# Fitting a minibinder to ClpS

How can one small protein satisfy oily side chains, exposed backbone and charges of both signs at once? That is the problem at this site on ClpS, the ATP-dependent Clp protease adapter protein from Rubellimicrobium.

Target sequence: MTGQAHIMADRPGRDKDGGTGVKLETRTKTQRPPLYKVLILNDDYTPMEFVVHVLERFFGLSHAQAFDLMLTVHKKGLAVVGVYSYEIAETKVALVMDFAQRHQHPLQCTMEKECRPGAAP

Starting binder, 66 residues: IRISEEEMFYLLALKVIRLIEDRGMSLEEAVERVMERYGLDESNPRDRRLIRRIIRYIRRELRENQ

The predicted pose of the binder on its target:
């Protein structure tokens, strides 16, 4: 297989130059896909056991981890429950929101981009 | 989250007990850690009752091992 990565090896005029035809071959880390936090928000109506179940079922937390995170949400208003690629985060948010709505609970789940130190905009 | 006072007591007491047993904390240290982690405040009467209830319960358990 060849990378026709010469992809368009329509390179102009390389024959005569004495310079290196090689650009800096180093990779930049800025090409990594961004990650997204998934958050669960507190409300006064969703039962404790429902929140614990959501955390176990959709985020794979152990029973102890799920209770701990539920208490954090309850007392602090919200918590990050996981960090994922955009598509996985979006799917988890949708699954949780649909599950909560089907069981008639107002539980809210959202996502936000994780900002990495040193990443240049 | 809808959680009863009894449920809150048992969950927080369990956290305190695990800090004592797993990390070797004194009761006072464990309670302070739980208060800080979960934002419990002694100026809040509900939090104060809950904290006092937890301390009383665990002190009773510790005295039985005298």
């Amino acid at each position: 297989m060849t990378g026709q990565a010469h992809i368009m090896a329509d390179r102009p005029g390389r024959d005569k130059d004495g310079g290196t035809g090689v650009k800096l071959e180093t990779r930049t880390k800025t090409q990594r896909p961004p990650l997204y936090k998934v958050l669960i928000l507190n409300d006064d109506y969703t039962p404790m056991e429902f929140v614990v179940h959501v955390l176990e079922r959709f985020f794979g937390l152990s029973h102890a981890q799920a209770f701990d995170l539920m208490l954090t949400v309850h007392k602090k208003g919200l918590a990050v429950v996981g960090v994922y690629s955009y598509e996985i985060a979006e799917t988890k948010v949708a699954l949780v929101m649909d599950f909560a709505q089907r069981h008639q609970h107002p539980l809210q789940c959202t996502m936000e981009k994780e900002c990495r130190p040193g990443a240049a905009p | 989250i809808r959680i009863s006072e009894e449920e809150m007591f048992y969950l927080l007491a369990l956290k305190v007990i695990r800090l004592i047993e797993d990390r070797g904390m004194s009761l006072e240290e464990a309670v302070e850690r739980v208060m800080e982690r979960y934002g419990l405040d002694e100026s809040n009467p509900r939090d104060r009752r809950l904290i006092r209830r937890i301390i009383r319960y665990i002190r009773r358990e510790l005295r039985e091992n005298q």

Every structure here is a model, and every binding effect is computed from such models rather than measured. Each variant is made from, and compared with, the best binder so far, called the working design.

## 1. Y38F+L40I

Problem: What impact does Y38F+L40I have on binding strength?

Solution: Predicted strength increases, and both substitutions are kept. In binder helix 2, Tyr38 hydrogen-bonds to ClpS Asp68 and rests against ClpS Leu71; Phe38 gives up the bond and lies against both. At binder loop position 40, isoleucine only grazes ClpS Lys75, which leucine pressed against. Binder Ile3 also gains ClpS Met70. Nonpolar fit may outweigh the lost bond, though neither substitution earns credit alone.

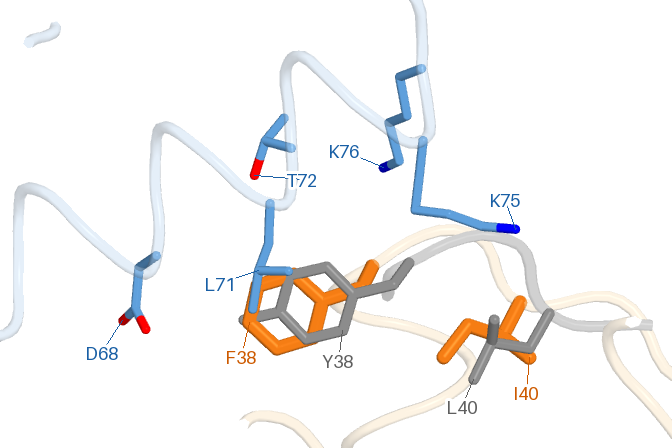
Y38F+L40I near ClpS Asp68, Leu71 and Lys75, with old side chains gray, new ones orange and target residues blue. These views use one predicted model apiece and draw its polar contacts as dashes; the text goes by what most predictions agree on, which may be fewer bonds.

## 2. L12I+G39R

Problem: Does binding survive L12I+G39R intact?

Solution: No, it is predicted to weaken greatly, and no reliable pose emerges. Binder Leu12 in helix 1 skims ClpS Leu71, while binder Gly39, in a loop, brushes ClpS Lys75 and Lys76. Arginine could bring unwelcome bulk and positive charge there, or isoleucine could strain the helix.

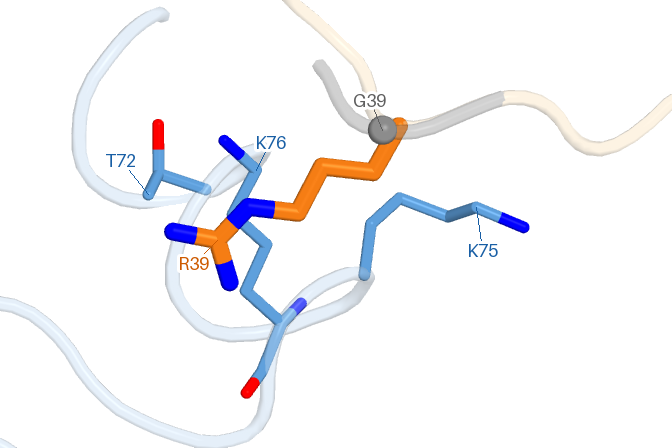
G39R, overlaid on the earlier pose, near ClpS Thr72, Lys75 and Lys76.

## 3. R2I+F38Y

Problem: Would we regret ordering R2I+F38Y?

Solution: Probably; predicted binding gets worse. In the binder's N-terminal loop, Ile2 keeps arginine's backbone bonds to ClpS Thr46 and Met48, but trades a hydrogen bond to the target's Tyr45 backbone and contact with Pro47 for packing against Tyr45 and Thr46. Binder Tyr38 regains its bond to ClpS Asp68, so restoring that bond does not ensure improvement.

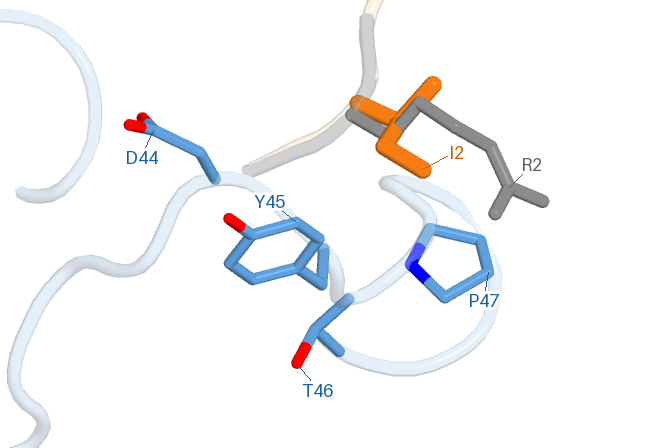
R2I beside ClpS Tyr45, Thr46 and Pro47.

## 4. R2G+I40L

Problem: Judge R2G+I40L: does binding drop?

Solution: Yes, the predicted drop is steep, with no dependable pose. Binder Leu40 merely restores the starting residue near ClpS Lys75. Suspicion therefore leans toward Gly2, which may loosen the binder backbone that pairs with ClpS Thr46 and Met48.

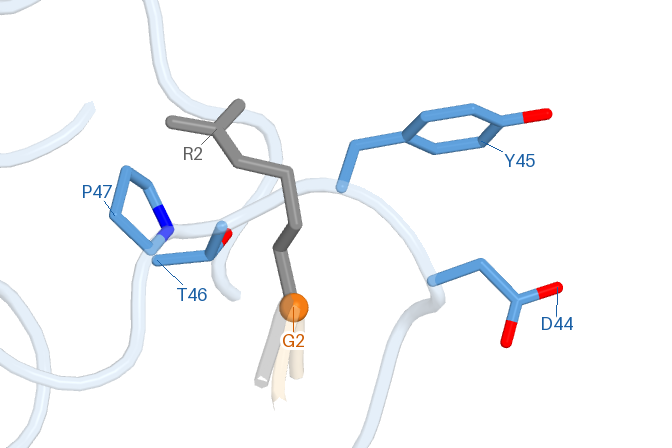
R2G beside ClpS Tyr45, Thr46 and Pro47.

## 5. M8E+R37H

Problem: How does M8E+R37H change affinity?

Solution: The models raise it, and both substitutions carry forward. In binder helix 1, Met8 lies against ClpS Leu71 and His74; Glu8 instead hydrogen-bonds to His74 and forms a salt bridge with ClpS Lys75. In helix 2, His37 exchanges arginine's salt bridge with ClpS Asp68 for a hydrogen bond and packing, and bonds through backbone to ClpS Lys76.

Binder Phe38 gains ClpS Thr72 and Lys75, while binder Ile1 loses a backbone bond to His74. The new charge pairing plausibly helps, but the two effects are entangled.

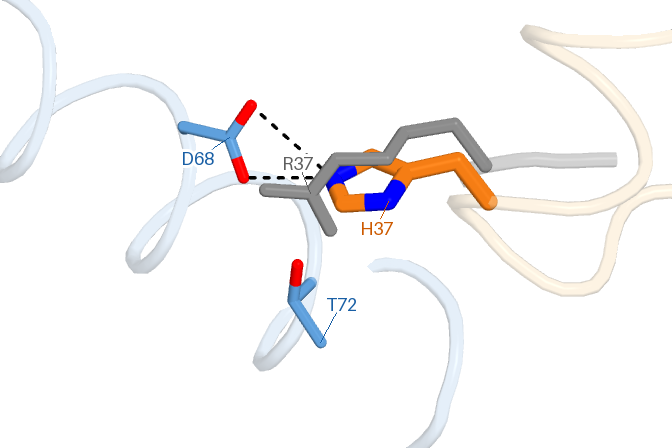
R37H near ClpS Asp68 and Thr72.

## 6. L12A

Problem: What does L12A do to binding strength?

Solution: Computed strength increases, and Ala12 joins the working design. Both side chains at this helix 1 position only skim ClpS Leu71, and binder Leu11 actually loses contact with it. Contacts do not explain the gain; perhaps a small, helix-favoring residue lets the binder settle better.

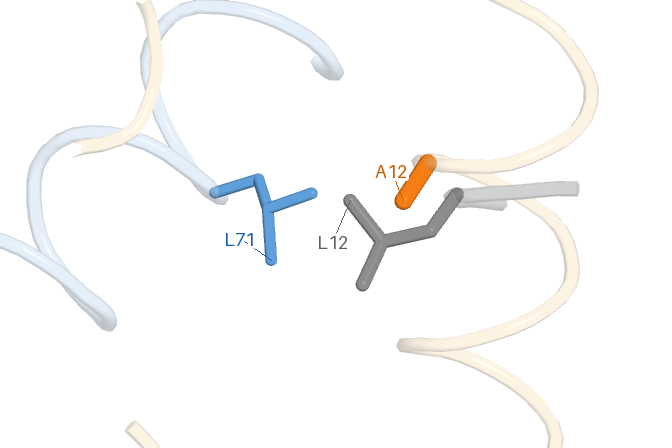
L12A beside ClpS Leu71.

## 7. R2I+E21R

Problem: Does binding come through R2I+E21R intact?

Solution: No, modelled binding weakens sharply and the pose becomes uncertain. Binder Arg2 now contributes just its backbone bonds to ClpS Thr46 and Met48, and binder Glu21 in helix 1 has no lasting target contact. Reversing that charge might disturb the binder itself, but the cause is unresolved.

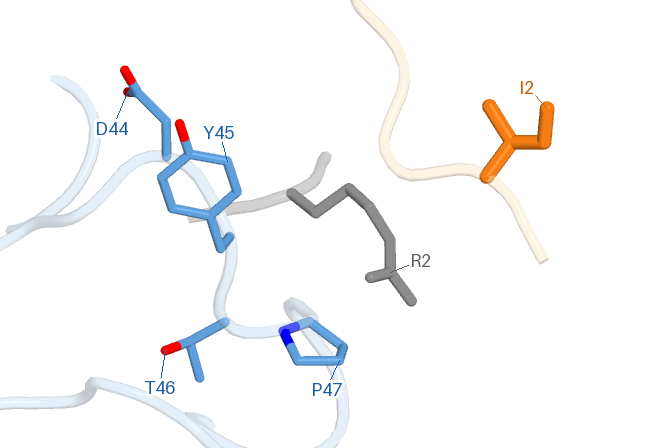
R2I, overlaid on the earlier pose, beside ClpS Tyr45, Thr46 and Pro47.

## 8. I1T+R2Y

Problem: Is I1T+R2Y an order we would regret?

Solution: Probably; predicted binding is much worse, without a trustworthy pose. Binder Ile1 nestles among ClpS Met48, Val51, Met70, Val73 and His74, with backbone bonds to the target's Asn42 and Asp43. Smaller, polar threonine probably suits this oily pocket poorly, although the bulky ring at position 2 may contribute.

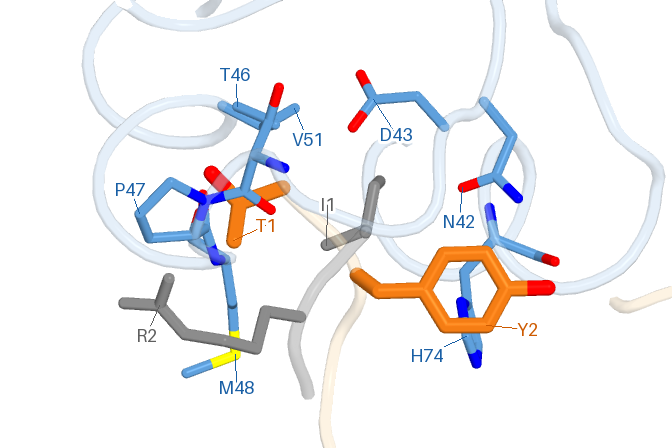
I1T+R2Y, overlaid on the earlier pose, among ClpS Asn42, Asp43, Met48, Val51 and His74.

## 9. R2I+E36V

Problem: Consider R2I+E36V: does binding fall?

Solution: Yes, it falls heavily in the prediction, and no convincing pose remains. Binder Glu36 in helix 2 just brushes ClpS Lys76; valine removes a possible attraction and favors helices less. Ile2 is again a suspect, though it coexists with a pose in variant 3.

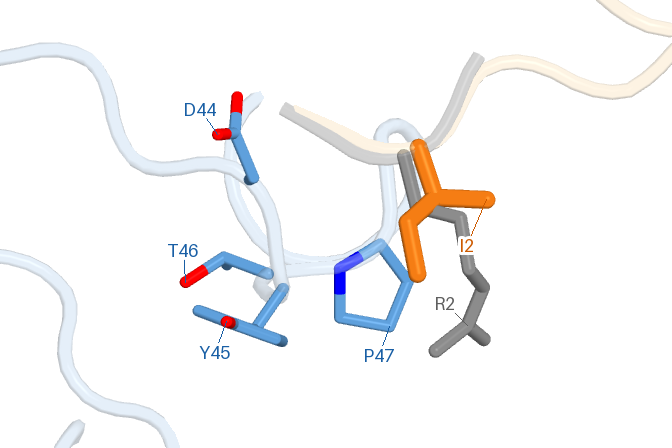
R2I beside ClpS Asp44, Tyr45, Thr46 and Pro47.

## 10. E8R+L11H

Problem: How does affinity respond to E8R+L11H?

Solution: It is expected to be far lower. Binder Arg8 loses glutamate's salt bridge to ClpS Lys75, a like charge now, and finds no stable partner. On the same helix, His11 retains leucine's contact with ClpS Phe67 and adds Met48, placing a polar ring against oily groups. The interface shifts, breaking the bridge from binder Lys15 to ClpS Asp68.

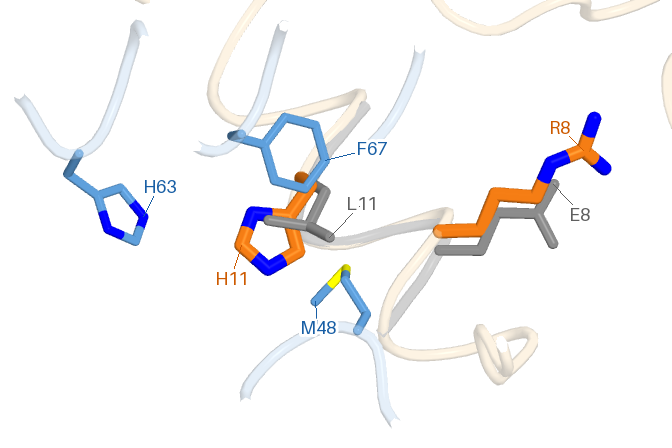
E8R+L11H near ClpS Met48, His63 and Phe67, with the old binder overlaid on the new pose.

## 11. E8D+K15N

Problem: Identify the impact of E8D+K15N on binding.

Solution: Predicted strength decreases greatly, leaving no credible pose. Both binder helix 1 salt bridges are at stake: shorter Asp8 may not reach ClpS Lys75, and neutral Asn15 cannot pair charges with ClpS Asp68.

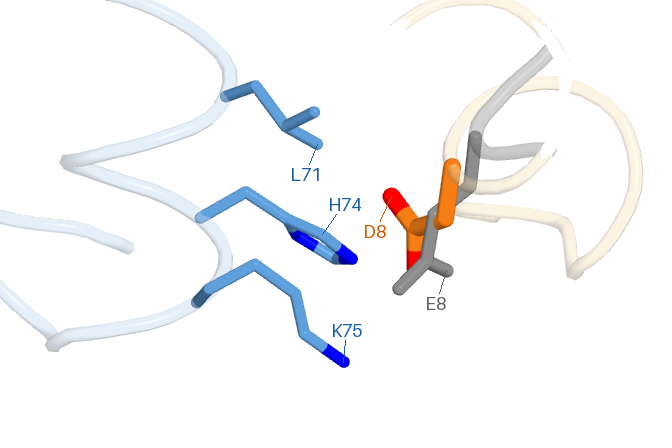
E8D, overlaid on the earlier pose, near ClpS Leu71, His74 and Lys75.

## 12. K15R

Problem: Does binding survive K15R intact?

Solution: No, computed binding weakens severely and the pose is unresolved. Arginine keeps the charge with which binder Lys15 bridges to ClpS Asp68, so charge alone is insufficient. Its broader tip may fit poorly there.

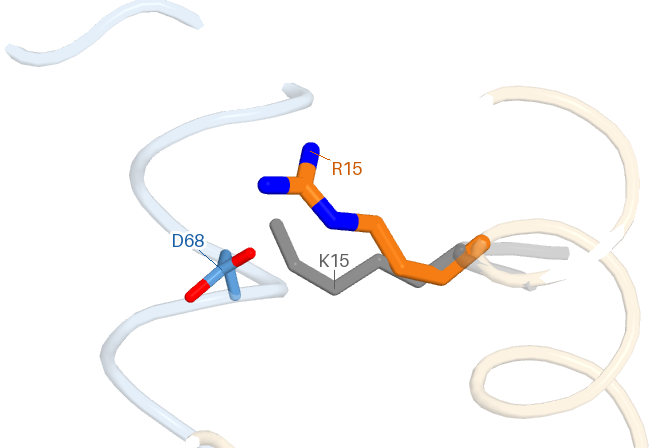
K15R, overlaid on the earlier pose, beside ClpS Asp68.

## 13. E8M+H37E

Problem: Would ordering E8M+H37E bring regret?

Solution: Probably; modelled binding gets far worse. Binder Met8 forfeits the bridge to ClpS Lys75. Binder Glu37 loses histidine's bonds to ClpS Asp68 and Lys76, perhaps repelled by the aspartate, and only grazes the target's Leu71 and Lys75. Binder Phe38 slips off ClpS Asp68, Thr72 and Lys75 toward Phe67.

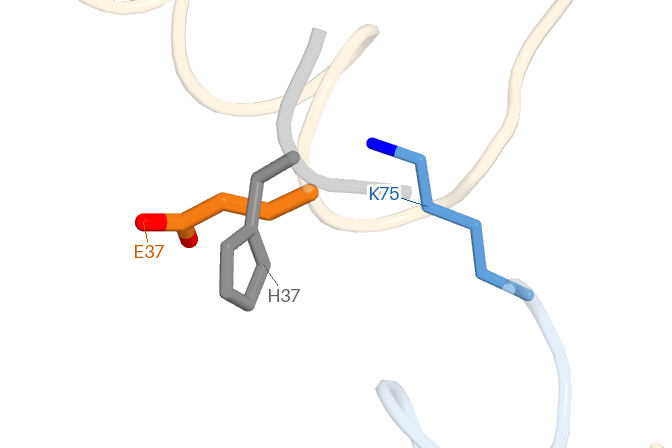
H37E near ClpS Lys75, with the old binder overlaid on the new pose.

## 14. S43N+E64R

Problem: Judge S43N+E64R: does binding drop?

Solution: Yes, the prediction drops sharply. Neither binder position 43, in a loop, nor 64, in helix 3, contacts ClpS consistently before or after, so the contacts offer no explanation.

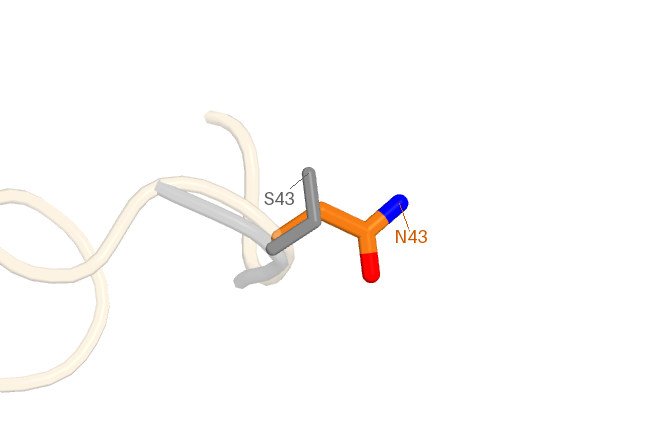
S43N, with the old binder overlaid on the new pose and no target residue close enough to draw.

## 15. L11V

Problem: How does L11V change affinity?

Solution: Predicted affinity is about unchanged, so the working design keeps Leu11. Binder Val11 still meets ClpS Phe67 and adds Leu71, while binder Glu8 and Phe38 lose packing against ClpS Lys75. Gains and losses may cancel.

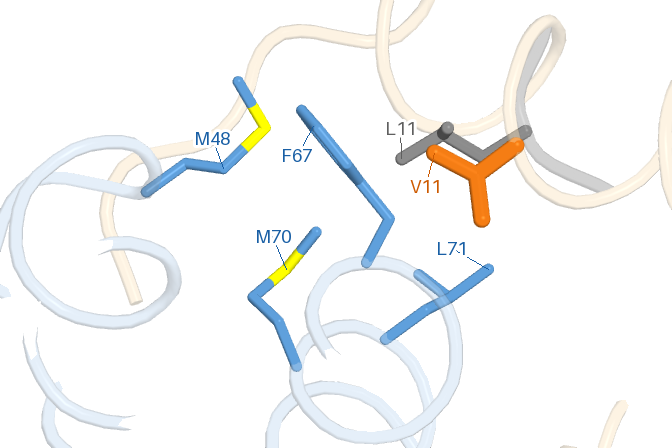
L11V near ClpS Met48, Phe67, Met70 and Leu71.

## 16. E42P

Problem: What impact does E42P have on binding strength?

Solution: Computed strength decreases substantially. This binder loop position has no persistent target contact either way, yet binder Phe38 loses ClpS Lys75. Proline's rigid ring may reshape the loop and displace nearby residues.

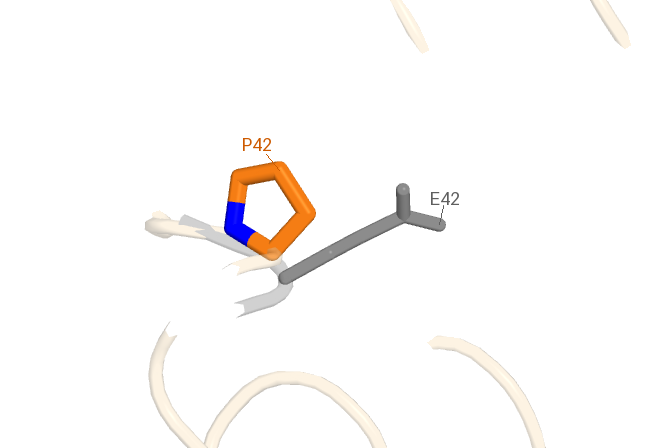
E42P, with the old binder overlaid on the new pose and no target residue within drawing range.

## 17. E8A

Problem: Is binding intact after E8A?

Solution: No, it is predicted to weaken greatly, with no secure pose. Alanine removes both the charge and the reach with which binder Glu8 engages ClpS Lys75. This lone substitution gives the clearest evidence that glutamate matters here.

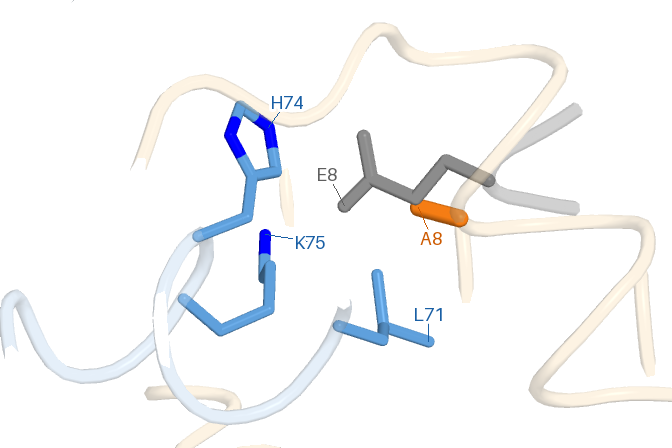
E8A, overlaid on the earlier pose, near ClpS Leu71, His74 and Lys75.

## What ClpS asks of a binder

The best design is variant 6, carrying M8E+L12A+R37H+Y38F+L40I. Its modelled interface is confident, and its predicted binding is far better than the starting binder's.

Final sequence: IRISEEEEFYLAALKVIRLIEDRGMSLEEAVERVMEHFGIDESNPRDRRLIRRIIRYIRRELRENQ

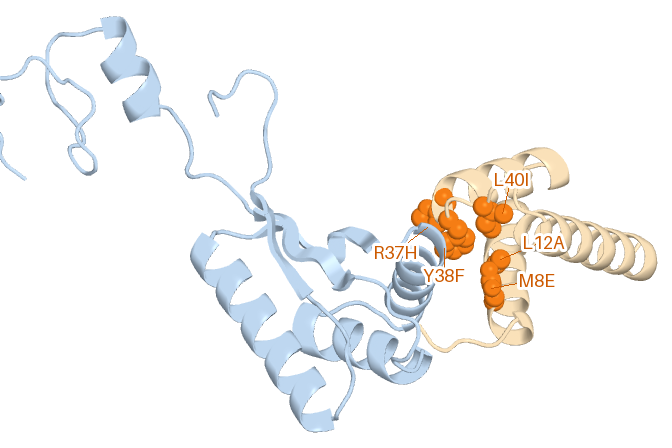
The final complex, with ClpS pale blue, the binder pale orange and side chains that differ from the start as orange spheres.

The predictions favor a nonpolar N-terminal anchor: binder Ile1 in the pocket around ClpS Met48, Val51 and Met70, supported by Ile3. They favor keeping Arg2, whose backbone pairs with the target, although its replacements never appear alone.

Along the target's helix, they favor binder leucine or valine at 11 against ClpS Phe67, Phe38 over ClpS Leu71, and a small residue at 12. Charges need the appropriate shape as well as sign: binder Lys15 and His37 address ClpS Asp68, while binder Glu8 and Asp47 bridge to ClpS Lys75.

The models discourage removing the glutamate at 8, putting arginine at 15 or placing proline at 42. Less certainly, they disfavor a polar residue at 1, an acid at 37 and charge reversals away from the interface.